# Interface edits in a minibinder against a C-type lectin domain-containing protein

The target was a C-type lectin domain-containing protein from Boreoeutheria.

Target sequence: IVLLSIVTALHSVSNKNIYYDCPRDWIGVGSKCFYFSEKVENWTSSQTFCMAQGVQLARFDSPEELEFLERYKGKHDHWIGLHRKSSEHHWMWTDGTEYNNLTSPRGEGECAYLSGRDVSSGRNYTHRRWICSKPNSFTASV

Starting binder sequence: QSSLNLEDLELKEMQKEFLKQLKKFQKFYEDLKEEGGSEEEMKMFFKAFEQFMKKYFKKMKENQ

Structure prediction before any mutation:
């Protein structure tokens, strides 16, 4: 029933042959691809992992993207690409752009992570799973 | 007598990852229905799920 419901809903989606080419084991969401780790690392090592693949720790640009990440990640905390020098500084994305404060990360930490249905913060050296993101290339297959 | 080959191992790992991700999509959908997800959340879910299924079926065809 649940699987049939998903298939039925899939048939109601646009039939446009637009295909985003996300790597294996990455999840395509809108115009982005996301990788959800199963291993845990500190924030810096997580960012290093993402950068080694030419991408960054995850960013989101809308409430809908954030909600997707929260629902899809499940119960484990995941590092994302928001960081700050101290609790008295504004949040910045790893690409150097300022966070628009869609939701304010909780806590006094310098690195943000997704926890439950919230965005929270912790110290760089604590270990959590992580999410990488990259822009999806628009490809019209015709 | 065939031995375990690389293609069989790759297929097994692909199927294992597919089932894991499918379970995450299934839970996601159940939560959306229970909590009443927004129209934008529903659109994002279905578009992501479509891409996920298309990717899996493309990989399955490459292994035939």

Every structure and binding outcome below is a prediction from a modeled interface, not a measurement.

## 1. L22H

The binder was changed by L22H, and a large impairment of predicted binding followed. In helix 1 of the binder, L22 had rested against target L3, whereas the mutant could not be placed reliably on the target. A polar imidazole was probably a poor substitute in this nonpolar pairing. The starting sequence remained the working design.

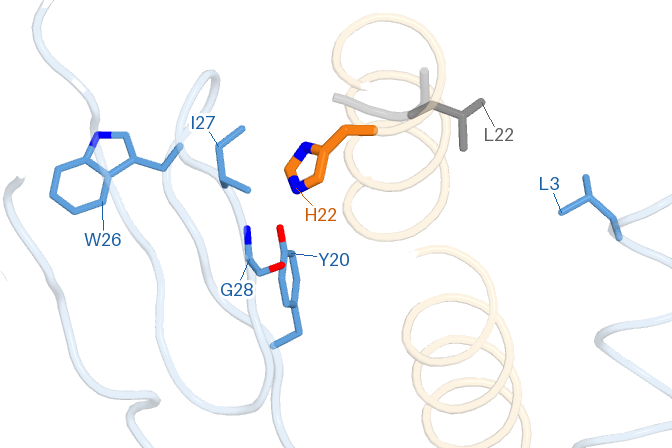
L22H near target L3, Y20, W26 and I27, with the old side chain in gray, the new one in orange and target residues in blue. In every panel, a dashed line is a polar contact in that particular model; some don't hold up in repeat predictions, and the text doesn't count them.

## 2. Q51F

When Q51F was modeled, it came out behind the working design. Binder Q51 in helix 2 had touched target G28. Phenylalanine kept that contact and reached target Y20 and C22, while binder F45 picked up target I6. The added contacts did not explain the decline, and the edit was dropped.

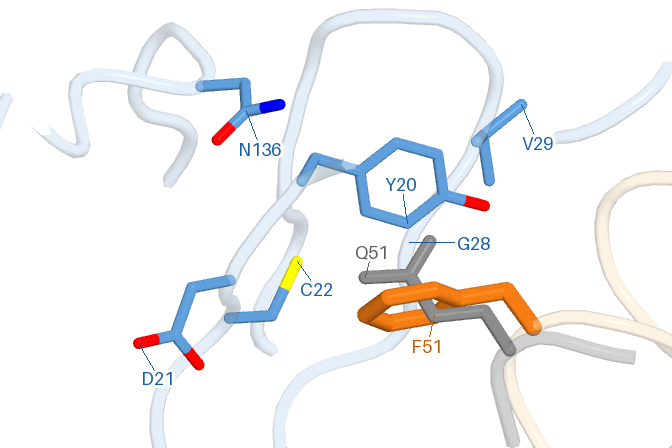
Q51F beside target Y20, C22 and G28.

## 3. F45M

With F45M introduced, the predicted affinity of the binder for the target fell. Both side chains at this helix 2 position only grazed target F68, so the contacts offered no explanation. The ring may have supported the binder's own core better than flexible methionine, and F45 was retained.

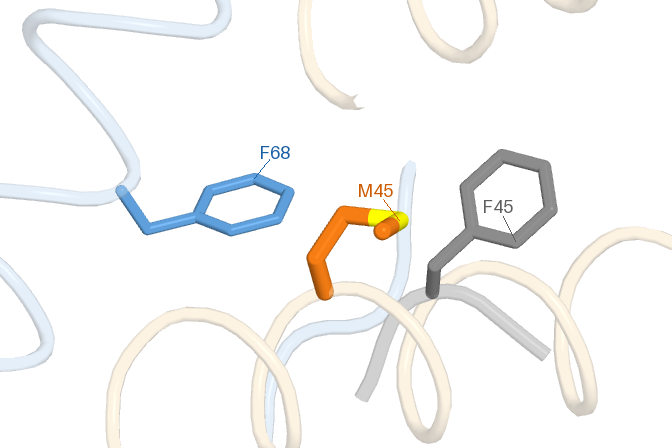
F45M shown with target F68.

## 4. Q21F

With Q21F in place, the binder was predicted to underperform the working design by a wide margin. Binder Q21 in helix 1 had lain against target I27, but the mutant had no dependable binding mode and was discarded. Although that neighbor was nonpolar, a bulky ring unable to form conventional hydrogen bonds apparently did not suit the site.

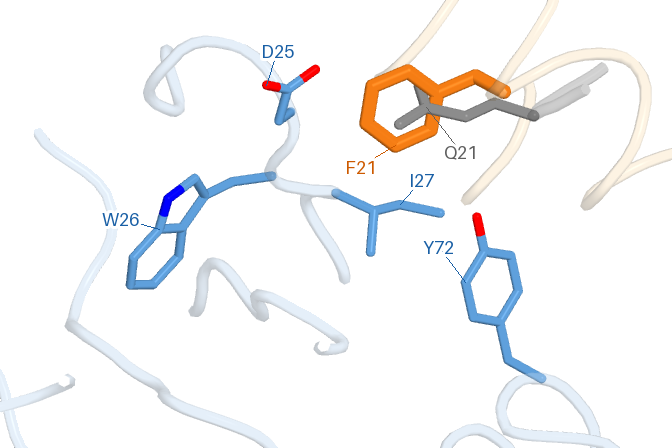
Q21F among target D25, W26, I27 and Y72.

## 5. A48R

Changing the binder by A48R severely impaired computed binding. The methyl group of binder A48 in helix 2 had sat against target F68, and with arginine no credible complex emerged. A long, charged side chain probably found neither room nor a partner on this nonpolar patch. Alanine was kept.

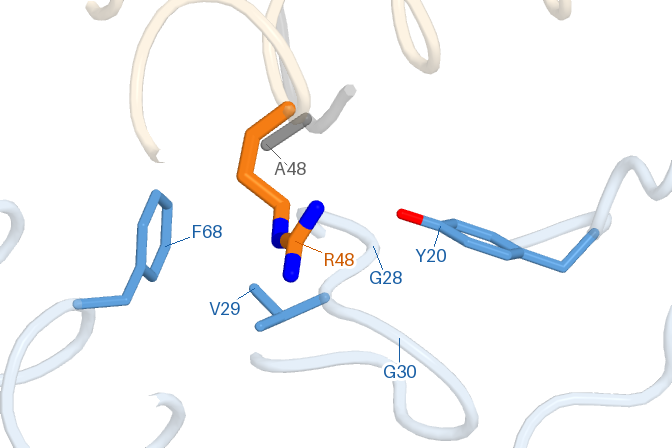
A48R near target G28, V29, G30 and F68.

## 6. K24A

On modeling, K24A finished far behind the working design and was rejected. Binder K24 in helix 1 had leaned on target Y72, while the mutant's position on the target was uncertain. Lysine can lay its methylene chain along an aromatic ring, and alanine was presumably too short to do so.

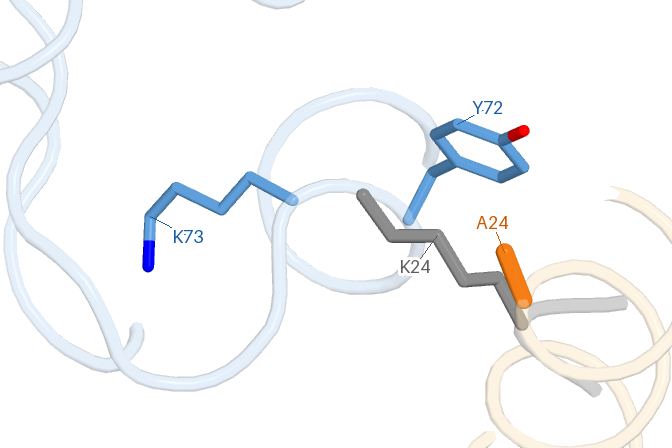
K24A laid onto the earlier design's pose, with target Y72 and K73.

## 7. K24N

Once K24N was introduced, predicted affinity fell sharply. No well-defined complex replaced the one in which binder K24 met target Y72. Asparagine preserved polarity but lacked the reach and positive charge of lysine, which suggested that polarity alone was insufficient. The working design was unchanged.

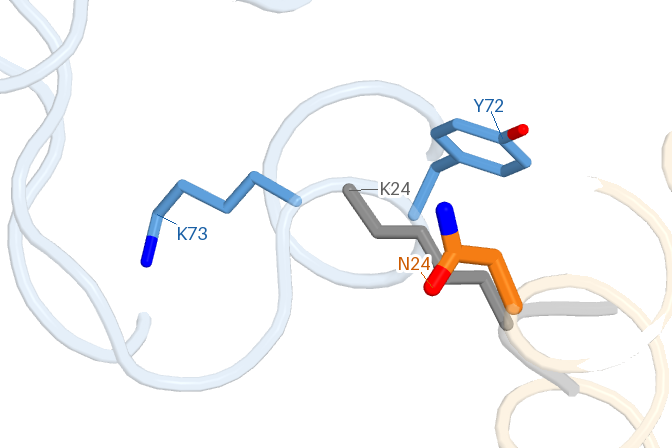
K24N beside target Y72 and K73.

## 8. F45V

Carrying F45V, the binder greatly underperformed the working design in the prediction. Binder F45 had made only marginal contact with target F68, yet the mutant lacked a reliable docking and was dropped. Small, β-branched valine fared worse than methionine, consistent with a large side chain being needed here to brace the binder's helices.

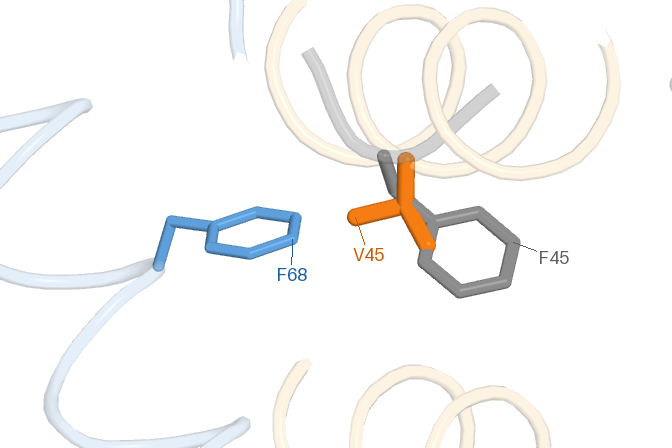
F45V superimposed on the earlier design's pose, with target F68.

## 9. Q21Y

The edit Q21Y was made, and modeled binding was heavily impaired. Binder Q21 had contacted target I27, but no trustworthy contacts could be assigned to tyrosine. Adding a hydroxyl to the ring did not rescue the phenylalanine result, so the bulk of a six-membered ring was a plausible shared cause. The edit was not kept.

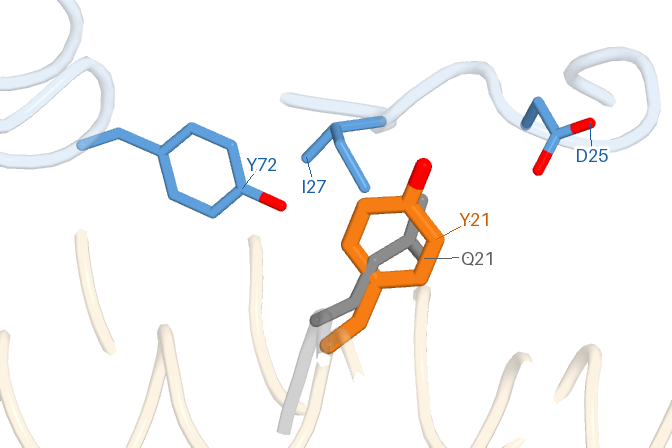
Q21Y near target D25, I27 and Y72.

## 10. L32K

When evaluated, L32K was predicted to trail the working design by a long way. Binder L32 in helix 1 had packed against target R71, and the mutant settled into no convincing arrangement. Lysine would have brought a positive charge next to that arginine, making repulsion a likely cause. Leucine stayed.

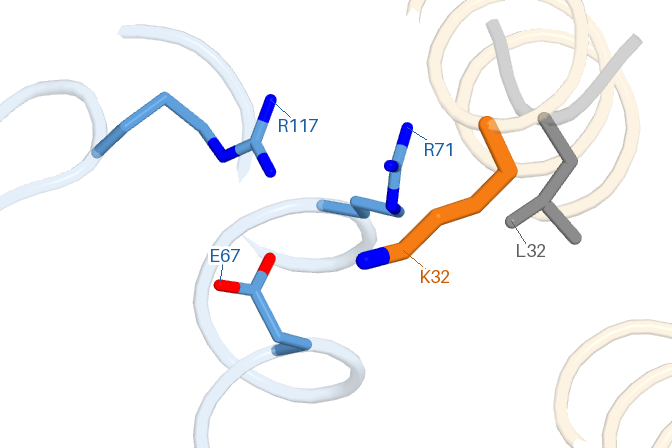
L32K laid onto the earlier design's pose, with target E67, R71 and R117.

## 11. F25A

With F25A introduced, computed affinity dropped steeply. Binder F25 in helix 1 had spanned target I27 and Y72, whereas the mutant's binding geometry was unresolved. Removing the ring probably left a gap over these hydrophobic side chains that a methyl group could not fill. The edit was discarded.

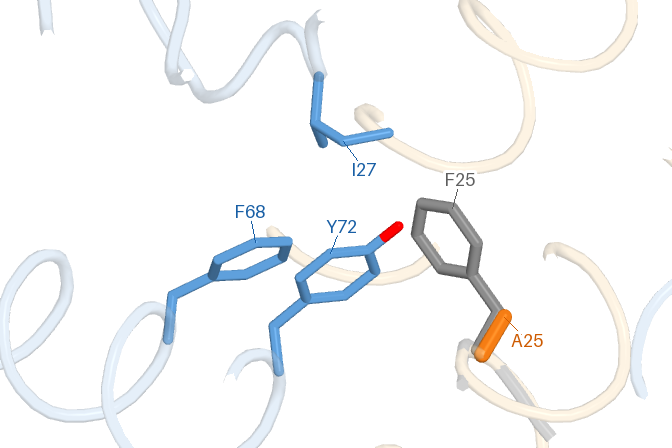
F25A overlaid on the earlier design's pose, with target I27, F68 and Y72.

## 12. K24M

With K24M in place, the binder was expected to perform far below the working design. Methionine approximated the length of binder K24, which had lain on target Y72, but it too gave no reliable complex. Together with alanine and asparagine, this pointed to a need for the charged amine, possibly for a cation–π interaction. Lysine was retained.

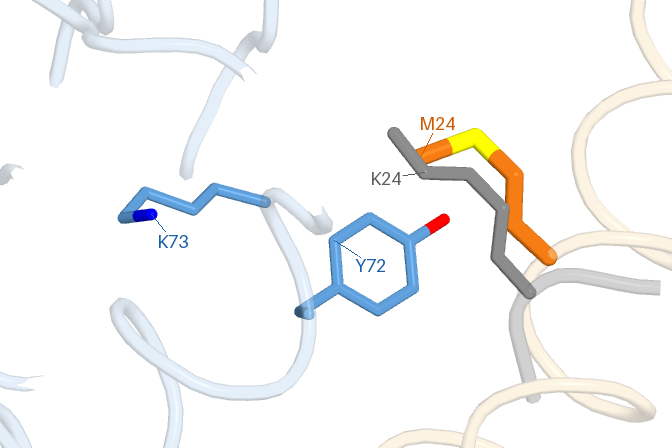
K24M shown with target Y72 and K73.

## 13. M44H

The binder was altered by M44H, and a large loss of predicted binding resulted. Binder M44 in helix 2 had nestled among target V29, E64 and F68. The mutant could not be positioned with confidence and was set aside. A rigid, polar ring probably fitted this partly hydrophobic site less well than a flexible thioether chain.

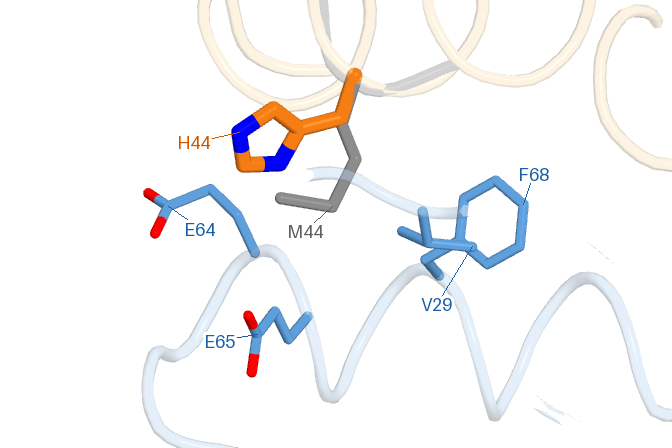
M44H laid onto the earlier design's pose, with target V29, E64, E65 and F68.

## 14. M44N

When M44N was modeled, it ranked behind the working design. Asparagine kept the contact that binder M44 had made with target E64 but lost those with target V29 and F68. The shorter, polar side chain seemed unable to cover the nonpolar part of the site, and methionine remained.

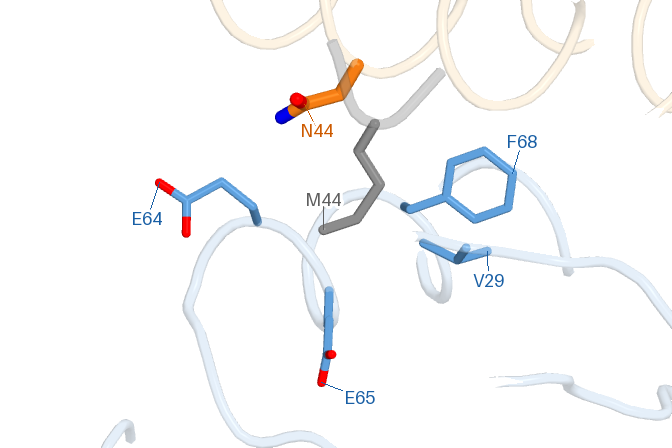
M44N among target V29, E64, E65 and F68.

## 15. A48Y

After A48Y was introduced, predicted affinity fell a long way. Binder A48 had abutted target F68, but tyrosine yielded no dependable placement and was rejected. Since an aromatic residue and a charged one had both fared poorly here, crowding was the simplest interpretation.

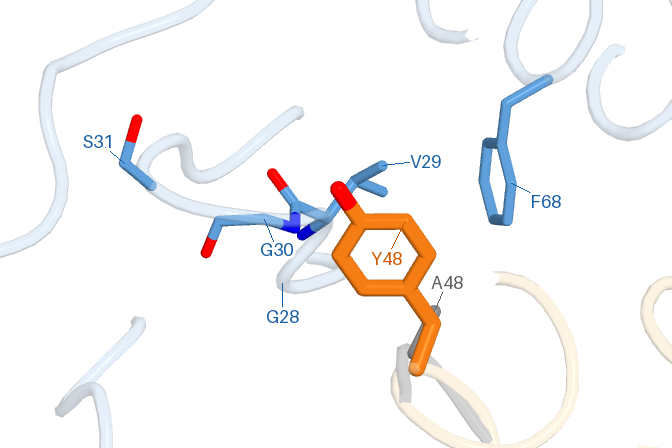
A48Y superimposed on the earlier design's pose, with target G28, V29, G30 and F68.

## 16. E35Y

Bearing E35Y, the binder underperformed the working design in the model. Binder E35 in helix 1 had formed salt bridges with target R71 and R117, whereas tyrosine made no persistent contact with the target.

Elsewhere, target R71 gained a salt bridge from binder D31 and a hydrogen bond from the backbone of binder G36, and binder M53 lost touch with target L10. The new interactions apparently did not make up for a carboxylate that had engaged both arginines, and the edit was dropped.

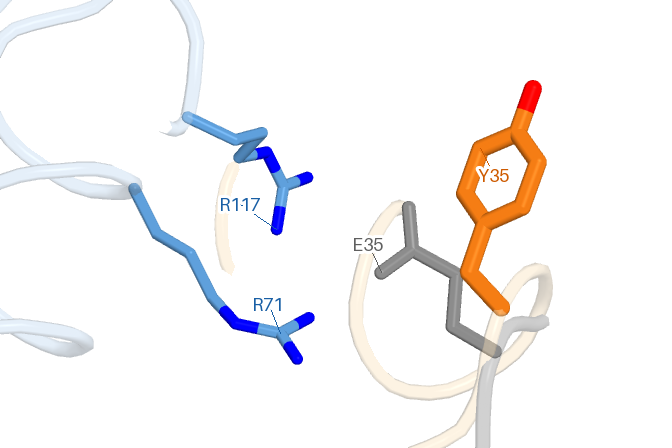
E35Y beside target R71 and R117.

## 17. F28I

The binder was changed by F28I, and predicted binding was enhanced. At this helix 1 position, isoleucine met the same target residues as phenylalanine had, namely F68, R71 and Y72. Binder K20 meanwhile stopped packing against target E38.

These contacts did not account for the gain, although a more compact hydrophobic side chain may have seated more easily against the target helix. F28I was carried forward into the working design.

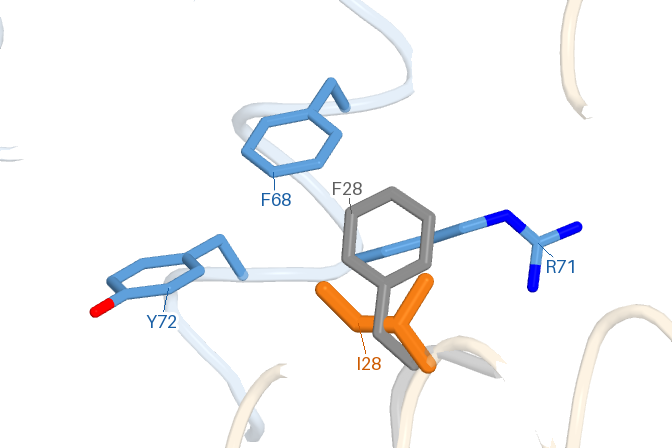
F28I facing target F68, R71 and Y72.

## 18. Q21H

When Q21H was added, the mutant was predicted to come out ahead of the working design. Binder Q21 had contacted only target I27. Histidine preserved that contact, packed against target D25, and formed hydrogen bonds with the backbone and side chain of D25 and with target Y72. New salt bridges also joined binder E17 to target R24 and binder K20 to target D25, while binder K55 lost a hydrogen bond to the backbone of target R24.

Imidazole is smaller than the rings of phenylalanine and tyrosine, and it can both donate and accept hydrogen bonds. That combination probably let it link the target loop to target Y72 without crowding the site. The working design became F28I+Q21H.

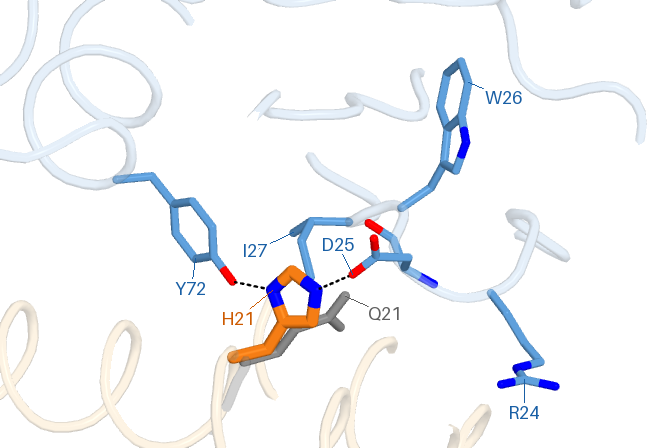
Q21H among target R24, D25, W26, I27 and Y72.

## 19. E35W

With E35W introduced, modeled affinity fell below that of the working design. The salt bridges from binder E35 to target R71 and R117 disappeared, and tryptophan found no stable partner on the target. As with tyrosine, a neutral aromatic residue seemed unable to replace the negative charge. Glutamate was kept.

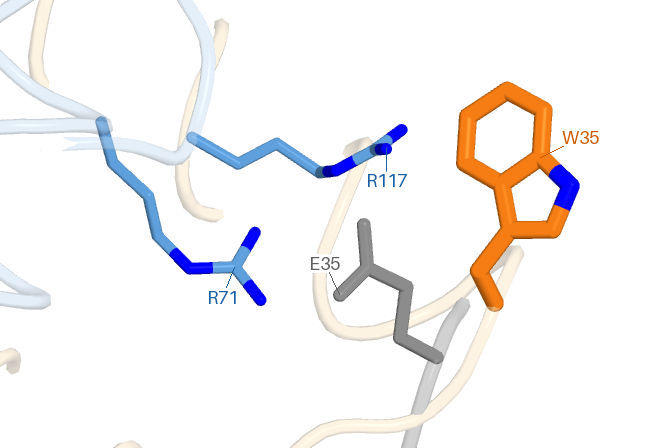
E35W near target R71 and R117.

## Final design

The best design overall was F28I+Q21H, which was predicted to bind far better than the starting binder and had a confidently modeled interface.

Final binder sequence: QSSLNLEDLELKEMQKEFLKHLKKFQKIYEDLKEEGGSEEEMKMFFKAFEQFMKKYFKKMKENQ

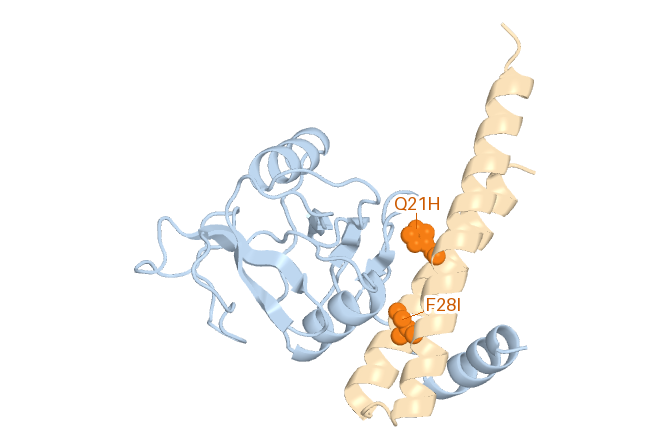
The whole final complex, with the target in pale blue, the binder in pale orange and the side chains changed by F28I+Q21H as orange spheres.

## What the target wants from a binder

The predictions favored well-fitted nonpolar side chains over target I27, V29, F68 and Y72. On the binder, this meant the large ring of F25, compact isoleucine at position 28, flexible methionine at 44 and small alanine at 48. Binder F45 was also preferred despite minimal target contact, perhaps because it supported the fold.

Around that patch, the models favored specific polar and charged partners. Binder H21 supplied hydrogen bonds to target D25 and Y72, and binder K24 outperformed every neutral replacement tried beside that tyrosine. Target R71 and R117 were best served by acidic binder E35, with uncharged binder L32 alongside. The final model also contained salt bridges from binder E17, K20 and E41, and hydrogen bonds from binder K55 and Y56 to the target's loop backbone, although no mutant tested those positions.

The predictions disfavored six-membered rings at binder position 21, bulk at 48, polar replacements at 22 and 44, smaller side chains at 25 and 45, positive charge at 32, and loss of charge at 24 or 35. Extra contact alone was not rewarded, as Q51F showed. The predicted gains came from a smaller hydrophobic residue that kept its contacts and a compact polar ring that added hydrogen bonds.